# Design review: an antibody Fv against a bacterial DNA-binding protein

The surface under review belongs to a bacterial DNA-binding protein. It runs from the N-terminus along the first helix into the following loop, and takes in part of a nearby strand and the edge of a C-terminal helix.

Target sequence: MTKADVVNIIANATGLTKVETEAVVNGFISTIRDALKEGNGIEIRGFGTFKVREKRPRVARNPRTGEKVNIPNKFVPIFKPSKELKNLVDNQHKRL

Starting Fv: VH: QVQLQESGPGLVKPSQTLSLTCSFSGFSDPNSLYADGWIRQPSGKGLEWLAYINFLDRKRYNPSLKSRLTISKDTSKNQVSLKITSVTAADTAVYFCARTENFTLAYWGQGTLVTVSS VL: DIQMTQSTSSLSASVGDRVTITCRASQRIGIQLAWYQQKPGKAVKLLIYYVSYLYSGVPSRFSGSGSGTDYTLTISSLQQEDFATYFCQQDKNGISTFGQGTKLEIK

Backbone model:
């Protein structure tokens, strides 16, 4: 399923035009992206939290040569699912 | 737990208005993007979609029947109604109500037979 | 108006067979394509939605595929309870149409 599919589904469900729906969907995505870029989080109650996590520097080895490589600090976007979302997924798959 | 129940007149005379009601119970998600619909099936024939009414009270009708159809809902009673004006023998069918999940008709009633006969 | 055509009105098969039912749209449709099962005197059951997504509680022997105008429902190993009539449905733009149905019968 693609973003275009999601836009079409929501447009159909709400009765909004595809153009209006795409603008809203893109606005939602851009708001999350911009918040994460600035180091801020977004909490969506009942769904989860988008936030930035720092990965600590570490030393690894090149798998081809075996040489040590220093891996610096890294900041990554993460999604932390809510308890409600986790339970919904787990319960639904256990019904079979 | 989830139930949909059609209620209708059984027999209607030609040129009269056919009125149907669907009662819903056991649905608990107040944030669902659901729509309720009516579908009919003449004896030995396929399924024909008639109308939708969505959670925002926006309505959609089968274009070939639009002038004769009215869908409405009563949220306080958890009921959706359909009226078909100026019925003929061609309107004889089993009438189903249904509710969407993921904008797909996931929940169906058992159907109620309506016969148009003079 | 988008017409959905199921070119085969009935199909005979035996338990254990692999069965494929086809549906063709009169124009390109998006992802809102569904398959339903109907048995006499029973409520209609949703099998597949969004072309290929298996609805909750539906056996995994059912699968859907297709894109553009051509769509299929496949039953990988037919069971006795699968003898029924199958309908495809499109719902592009909130105007819904069904295929004519394909009756699957015991051979």
């Amino acid at each position: 399923m693609t973003k275009a599919d999601v836009v079409n589904i929501i447009a159909n469900a709400t009765g909004l035009t595809k153009v209006e729906t795409e603008a809203v969907v893109n606005g939602f995505i851009s708001t999350i992206r911009d918040a994460l870029k600035e180091g801020n989080g977004i909490e969506i109650r009942g769904f989860g939290t988008f936030k930035v996590r720092e990965k600590r520097p570490r030393v690894a080895r090149n798998p081809r040569t075996g040489e040590k490589v220093n891996i610096p600090n890294k900041f990554v976007p993460i999604f932390k699912p809510s308890k409600e979302l986790k339970n919904l997924v787990d319960n639904q798959h256990k019904r079979l | 737990q989830v139930q949909l129940q059609e209620s209708g007149p059984g027999l209607v005379k030609p040129s009269q208005t056919l009125s149907l009601t669907c009662s819903f119970s056991g649905f608990s998600d107040p944030n669902s993007l659901y729509a309720d619909g009516w579908i009919r099936q003449p004896s030995g024939k396929g399924l024909e979609w008639l109308a939708y009414i969505n959670f925002l009270d926006r309505k959609r009708y089968n274009p070939s029947l639009k002038s004769r159809l009215t869908i409405s809902k009563d949220t306080s009673k958890n009921q959706v109604s359909l009226k078909i004006t100026s019925v003929t023998a061609a309107d004889t069918a089993v009438y189903f109500c249904a509710r969407t999940e993921n904008f797909t008709l996931a929940y169906w009633g058992q159907g109620t037979l309506v016969t148009v006969s003079s | 108006d988008i017409q959905m055509t199921q070119s085969t009105s009935s199909l005979s098969a035996s338990v254990g067979d692999r069965v494929t039912i086809t549906c063709r749209a009169s124009q390109r449709i998006g992802i809102q394509l569904a398959w339903y099962q109907q048995k006499p005197g029973k409520a209609v059951k949703l099998l597949i939605y969004y072309v290929s997504y298996l609805y909750s509680g539906v056996p995994s022997r059912f699968s859907g595929s297709g894109s553009g105008t051509d769509y299929t429902l496949t039953i990988s190993s037919l069971q006795q309870e699968d003898f029924a009539t199958y309908f495809c449905q499109q719902d592009k733009n909130g105007i819904s149409t069904f295929g004519q149905g394909t009756k699957l019968e015991i051979k």

All structures and binding effects described here are inferred by computation, and none has been measured. Numbering is sequential along each chain and follows no antibody scheme. Binder residues are labelled heavy or light, and all others belong to the target. Each mutant is compared with the parent sequence, the best design up to that point, and its mutations are carried forward only if it improves on that parent.

## 1. Light Q32W

A glutamine in CDR-L1 becomes a bulky tryptophan. The starting Fv cannot be placed reliably on the target, so the glutamine has no assignable contacts. The mutant underperforms in silico. Its placement is also uncertain, which leaves no structural explanation.

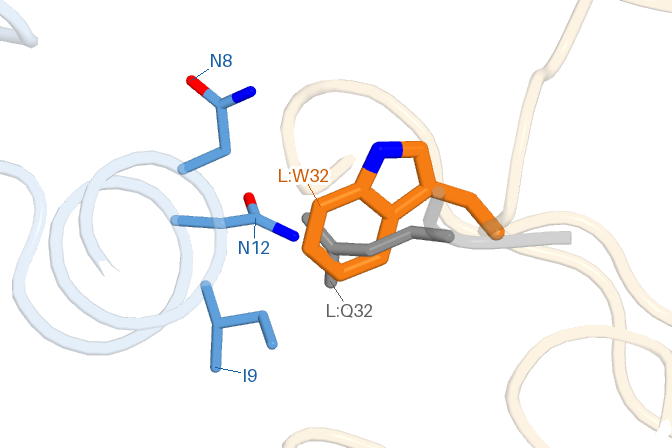
Light Q32W near target N8, I9 and N12, with the old side chain gray, the new one orange and target residues blue. Dashes in these pictures mark polar contacts in a single prediction; the text counts only contacts that most of the models share.

## 2. Heavy N31Y/N102L

Asparagines in CDR-H1 and CDR-H3, neither with known contacts, give way to tyrosine and leucine. The pair is predicted to be beneficial and enters the parent sequence.

The Fv now has a defined position. Heavy Y31 rests against I44 and hydrogen-bonds to the R45 backbone, while heavy L102 grazes I9. Tyrosine plausibly suits this spot because its ring covers a hydrophobic side chain while its hydroxyl can reach exposed backbone, though either mutation could account for the gain.

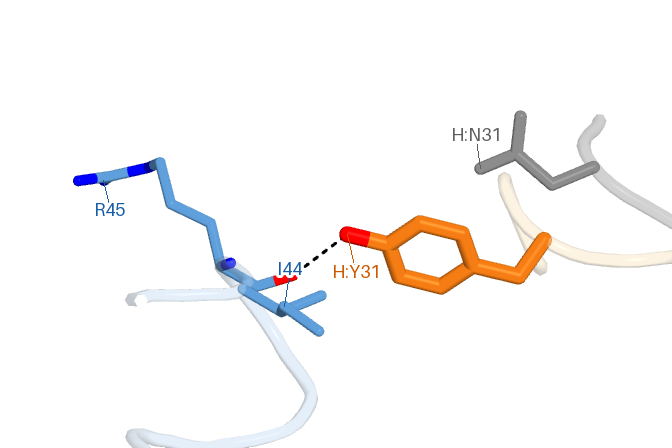
Heavy N31Y with target I44 and R45.

## 3. Heavy D36E/F103M

Heavy D36 has no lasting contact with the target, whereas heavy F103 in CDR-H3 lies against N12 and A13. This mutant comes out ahead in the prediction, and both mutations are kept.

Heavy E36 stays off the target, and heavy M103 covers the same residues as the ring it replaces. Flexible methionine may fit the end of the helix better, but an indirect effect of the glutamate is also possible.

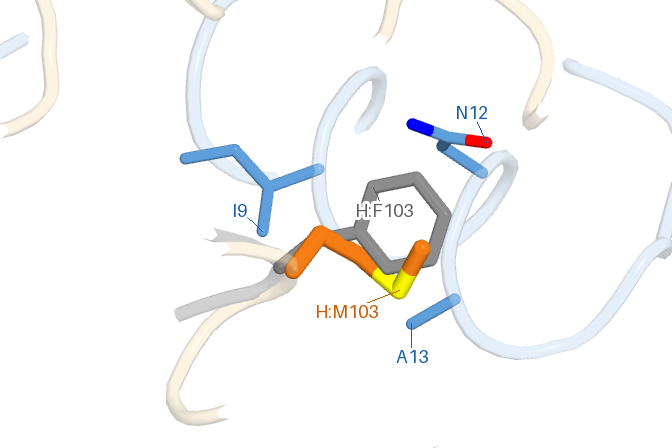
Heavy F103M beside target I9, N12 and A13.

## 4. Heavy Y31E/M103L

Glutamate replaces the tyrosine at I44 and R45, and leucine replaces the methionine on N12 and A13. The combination is predicted to be deleterious.

Heavy L103 keeps those helix contacts and adds I9, but heavy E31 disengages and heavy L33 loses its contact with I10. The likelier cost is the missing tyrosine, since a carboxylate is a poor partner for isoleucine. The leucine cannot be judged separately.

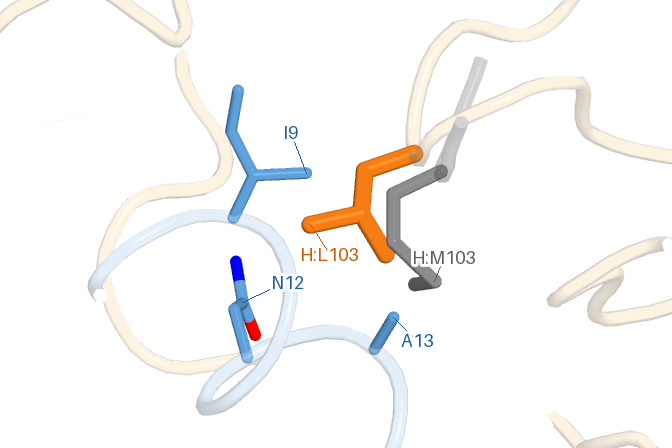
Heavy M103L beside target I9, N12 and A13.

## 5. Heavy R58K and light G94E

Heavy R58 in CDR-H2 hydrogen-bonds to the backbone of T14 and G15, and light G94 in CDR-L3 bonds through its own backbone to N12. The prediction is neutral, so the parent sequence stands.

Heavy K58 lies against G15 and still bonds to its backbone. Light E94 preserves the N12 bond, although heavy M103 slips off N12. Lysine can apparently serve as the donor here, and a main-chain bond need not depend on the side chain.

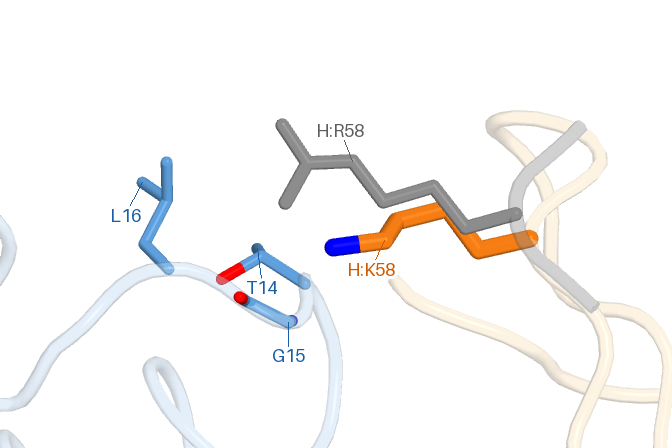
Heavy R58K with target T14, G15 and L16.

## 6. Heavy Y31E/R60L

These mutations replace the tyrosine at I44 and R45 and a CDR-H2 arginine that hydrogen-bonds to both the backbone and side chain of N12. The mutant comes out behind in the prediction.

Neither new residue holds a contact with the target. Leucine's side chain cannot donate hydrogen bonds and glutamate offers no ring to cover I44, so both may contribute.

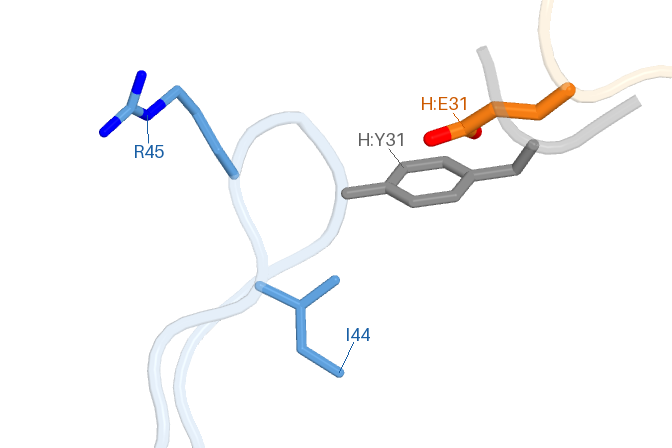
Heavy Y31E with target I44 and R45.

## 7. Light D91S/K92Y/N93T

In this stretch of CDR-L3, the backbone of light D91 bonds to N12, which light K92 and light N93 only brush. The mutant outperforms the parent sequence in silico and replaces it.

Light S91 keeps the backbone bond, light Y92 adds its own to N12 and leans on N8, and light T93 remains peripheral. Light G94 loses its N12 bond. In CDR-L1, light I31 trades I9 for M1, and light Q32 now bonds to N8 and lies against I9. The gain probably reflects a better fit of both loops along the helix and cannot be assigned to one mutation.

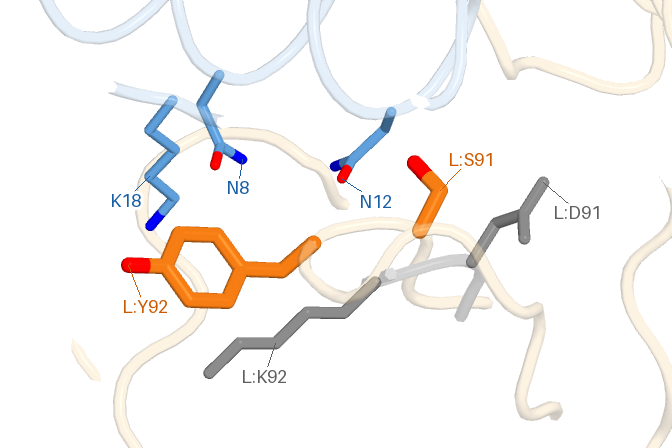
Light K92Y and light D91S with target N8, N12 and K18.

## 8. Light I31H/Q32Y

Rings replace light I31, which sits against M1 and D5, and light Q32, which engages N8 and I9. In silico, the mutant underperforms.

Light H31 makes no persistent contact. Light Y32 touches N8 without the hydrogen bond, and light Y92 no longer leans on N8, although light G94 regains its N12 bond. The rings may be too bulky to sit as the original pair does.

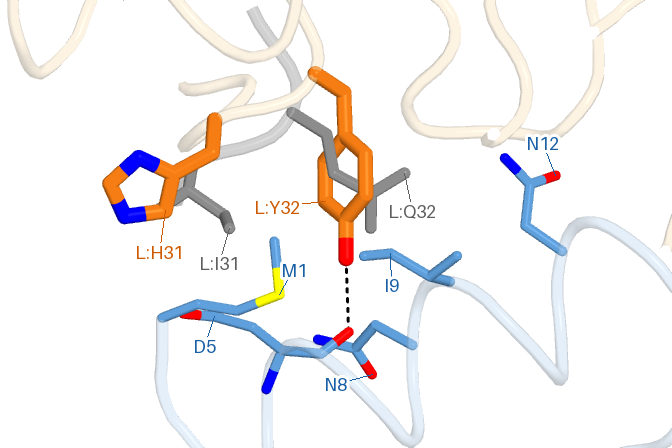
Light I31H/Q32Y with target M1, D5, N8, I9 and N12.

## 9. Heavy R60Y and light I31N/S91H

In the parent sequence, heavy R60 bonds to the N12 backbone, light I31 covers M1 and D5, and the light S91 backbone bonds to N12. Changing all three is predicted to be deleterious.

Only glancing contacts remain at these positions: heavy Y60 with G15, light N31 with D5 and light H91 with N12. Light Q32 also releases N8 and I9, and light Y50 leaves M1. The cost seems spread along the helix.

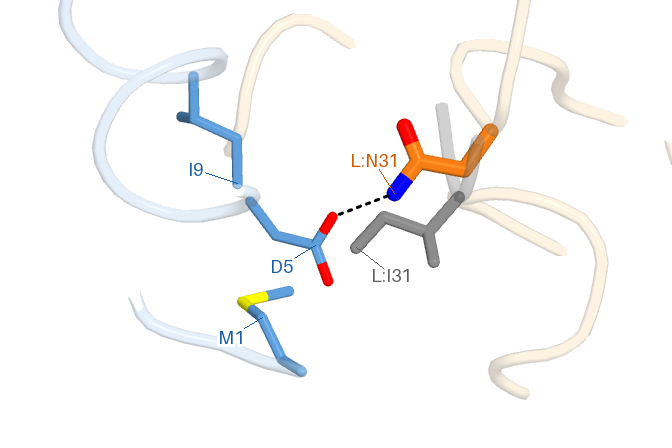
Light I31N near target M1, D5 and I9.

## 10. Heavy R60Y and light T93Y

Tyrosines replace the arginine bonded to the N12 backbone and a threonine that skims N12. The prediction puts this mutant behind.

Light Y93 gains a backbone bond to N12 and covers N12 and A13, while heavy L56 and heavy R58 settle against T14 and G15. However, heavy Y60 makes only faint contacts, light I31 loses M1, and light Q32 loses N8 and I9. The added contacts apparently do not repay the loss of the arginine's bond and the CDR-L1 fit.

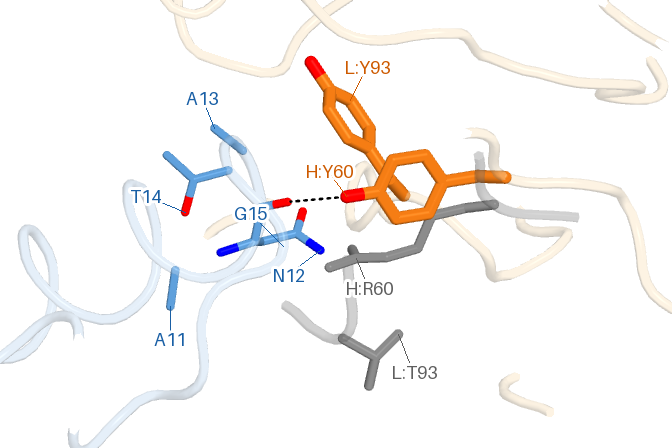
Heavy R60Y and light T93Y with target A11 through G15.

## 11. Heavy L56F/R60S and light Y53G

Heavy L56 just reaches T14, heavy R60 bonds to the N12 backbone, and light Y53 in CDR-L2 rests on M1. The mutant underperforms in silico.

Heavy F56 engages T14 no more than leucine does. Heavy S60 and light G53 lose the target, although heavy R58 gains contact with G15. Serine and glycine are probably too short to replace the arginine's bond and the tyrosine's cover.

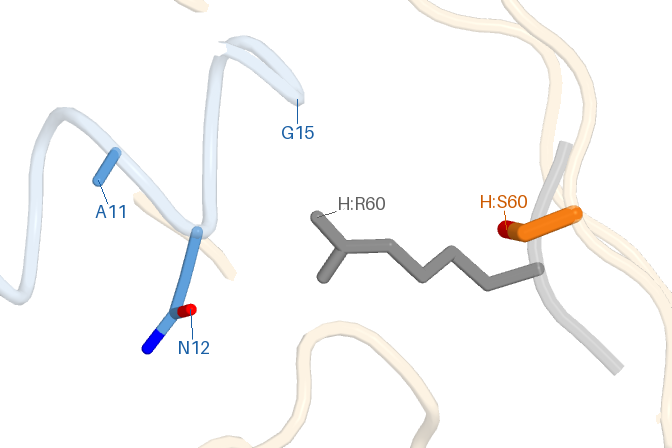
Heavy R60S near target A11, N12 and G15.

## 12. Heavy R58Y and light I31P

Tyrosine replaces the arginine bonded to the G15 backbone, and proline replaces the isoleucine on M1 and D5. The predicted effect is deleterious.

Heavy Y58 only grazes T14, as light P31 does D5 and N8. Light Q32 loses I9, and light S91 loses its N12 bond. Tyrosine may lack the flexible reach of arginine or lysine, and proline may distort CDR-L1.

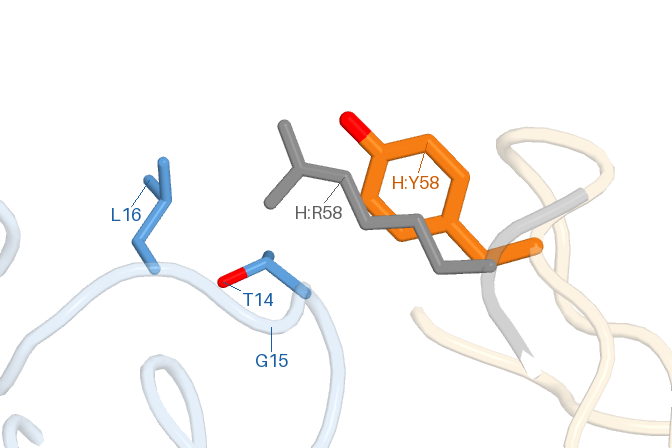
Heavy R58Y with target T14, G15 and L16.

## 13. Heavy Y31N/R60G and light G94E

Heavy Y31 and heavy R60 bond to the backbones of R45 and N12, respectively, while light G94 sits at the edge of N12. This mutant comes out far behind in the prediction.

None of the new residues keeps hold of the target, and N8 loses both its bond to light Q32 and its packing with light Y92. Light G94E is part of a neutral mutant in an earlier parent, so the likelier cause is the removal of both heavy-chain anchors at once.

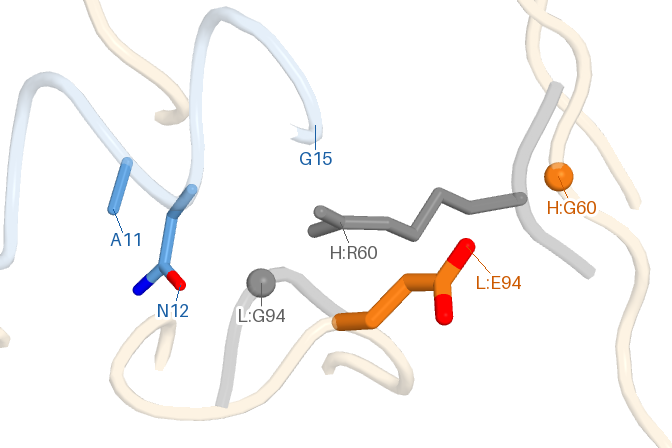
Heavy R60G and light G94E near target A11, N12 and G15.

## 14. Light I31T/Q32L/Y50I

Light I31 contacts M1 and D5, light Q32 engages N8 and I9, and light Y50 spans M1 and I9. The triple mutant underperforms in silico.

Light T31 bonds to D5, light L32 lies against I9 and N12, and light I50 retains only M1. New bonds join light Y53 to the M1 backbone and light G94 to N12. Against that, N8 loses its glutamine partner and its packing with light Y92, and heavy R58 loses its G15 bond. The new polar contacts seem a poor exchange for those given up.

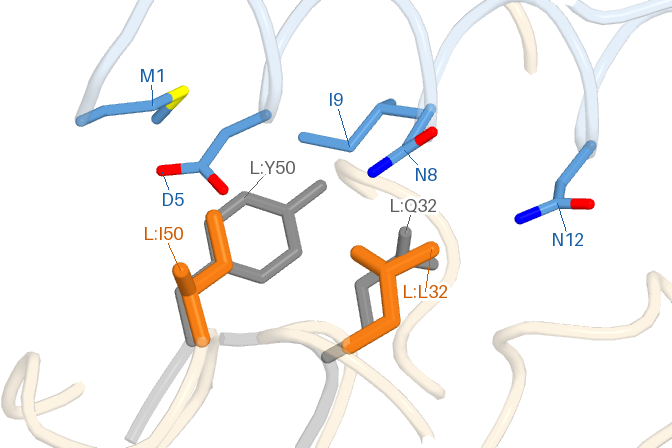
Light Q32L/Y50I with target M1, D5, N8, I9 and N12.

## 15. Light I31T

The isoleucine on M1 and D5 becomes threonine, which is also beta-branched but smaller and polar. On its own, this mutation is predicted to be deleterious.

Light T31 hardly reaches D5, and light Q32 loses both N8 and I9. This suggests that a nonpolar side chain at light 31 helps position its neighbour as well as making contacts of its own.

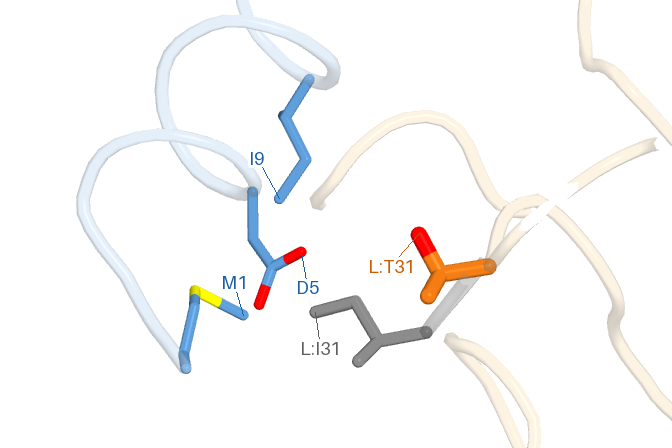
Light I31T near target M1, D5 and I9.

## 16. Heavy T100S and light I31V/Y53W

Heavy T100 has no regular target contact, light I31 lies on M1 and D5, and light Y53 touches M1. The mutant comes out ahead in the prediction and becomes the parent sequence.

Heavy S100 stays off the target, and light V31 and light W53 keep the same partners, so the contacts do not explain the gain. Valine may preserve the nonpolar fit that threonine lacks, and tryptophan may cover M1 more fully, but neither is tested alone.

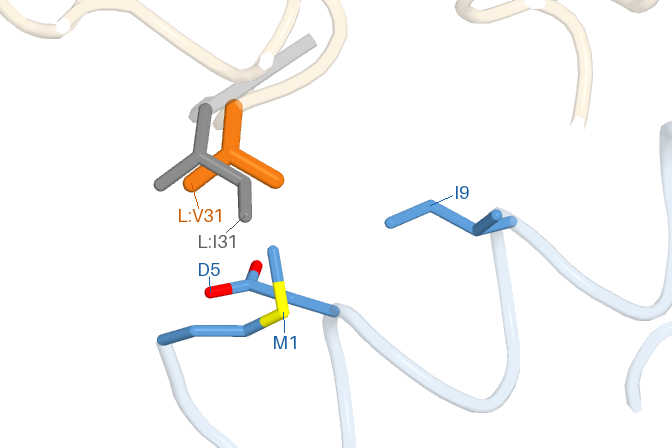
Light I31V near target M1, D5 and I9.

## 17. Light S96Y

A CDR-L3 serine with no sustained target contact becomes tyrosine. The mutation is predicted to be beneficial and is carried forward.

Light Y96 does not engage the target either, and light Q32 loses a hydrogen bond to N12. The contacts offer no explanation, though the ring might steady the loops from within the Fv.

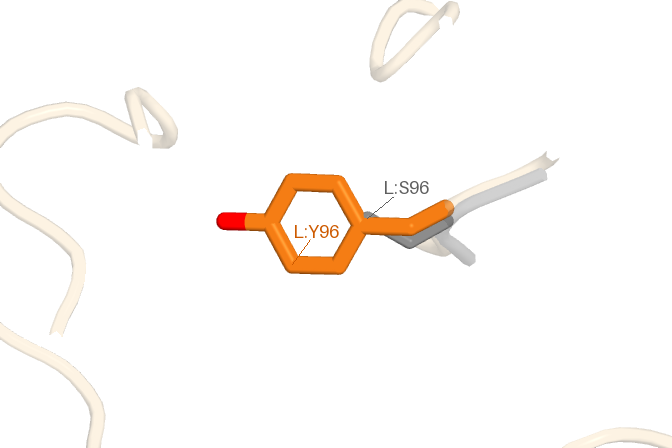
Light S96Y, with no target residue close enough to be drawn.

## 18. Heavy T104V and light I29V

Valine replaces a residue in CDR-H3 and another in CDR-L1, neither in lasting contact with the target. The mutant comes out about level in the prediction and is not adopted.

Both valines remain off the target, which may explain the tolerance. Light S56 gains a hydrogen bond to R95 without evident benefit.

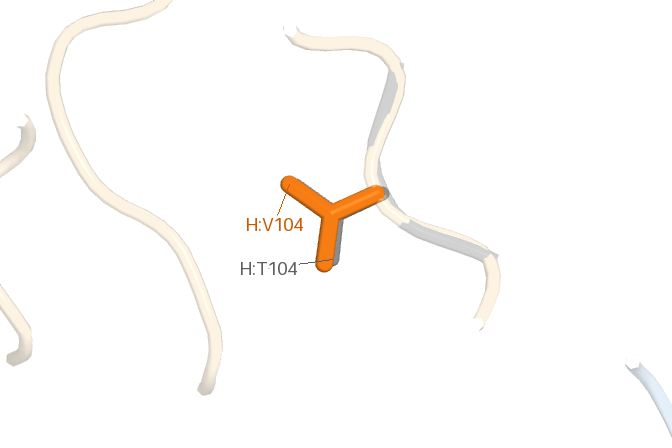
Heavy T104V, with no target residue near enough to be shown.

## The resulting design

Mutant 17 is the best overall and far outperforms the starting Fv in silico, with a confidently predicted interface. It carries heavy N31Y/D36E/T100S/N102L/F103M and light I31V/Y53W/D91S/K92Y/N93T/S96Y.

Final Fv: VH: QVQLQESGPGLVKPSQTLSLTCSFSGFSDPYSLYAEGWIRQPSGKGLEWLAYINFLDRKRYNPSLKSRLTISKDTSKNQVSLKITSVTAADTAVYFCARSELMTLAYWGQGTLVTVSS VL: DIQMTQSTSSLSASVGDRVTITCRASQRIGVQLAWYQQKPGKAVKLLIYYVSWLYSGVPSRFSGSGSGTDYTLTISSLQQEDFATYFCQQSYTGIYTFGQGTKLEIK

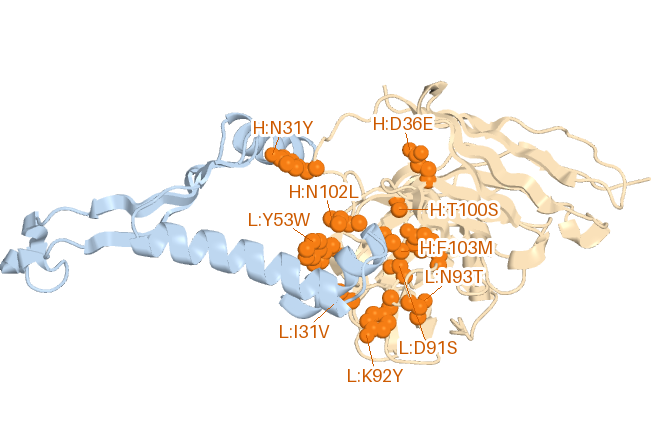
The whole final complex, with the target pale blue, the binder pale orange and side chains that differ from the start as orange spheres.

## What this target wants from a binder

Along the first helix and N-terminus, the predictions favor nonpolar cover combined with hydrogen bonds to the asparagines. Aromatic light Y50 and light W53 cover M1, a small aliphatic residue at light 31 meets D5, and heavy L102 and heavy M103 cover I9, N12 and A13. Light Q32 bonds to N8, the light Y92 ring lies against it, and the backbones of light S91 and light Y92 hold N12.

From the helix end outward, the predictions favor donors that reach target backbone: heavy N54 for A13 and T14, arginine or lysine at heavy 58 for G15, and tyrosine at heavy 31 for R45. Heavy F55 covers T14, and light S56 bonds to Q92. Tyrosine is favored at light 96 despite making no steady contact. Heavy R60 also appears worth keeping, since every mutant replacing it falls behind, although it is never changed alone and is not among the final design's main contacts.

The predictions disfavor polar residues or proline at light 31, tryptophan, tyrosine or leucine at light 32, and glutamate or asparagine at heavy 31, though much of this evidence comes from combined mutations. They also argue against adding contacts at the expense of the light chain's hold on M1, N8 and I9.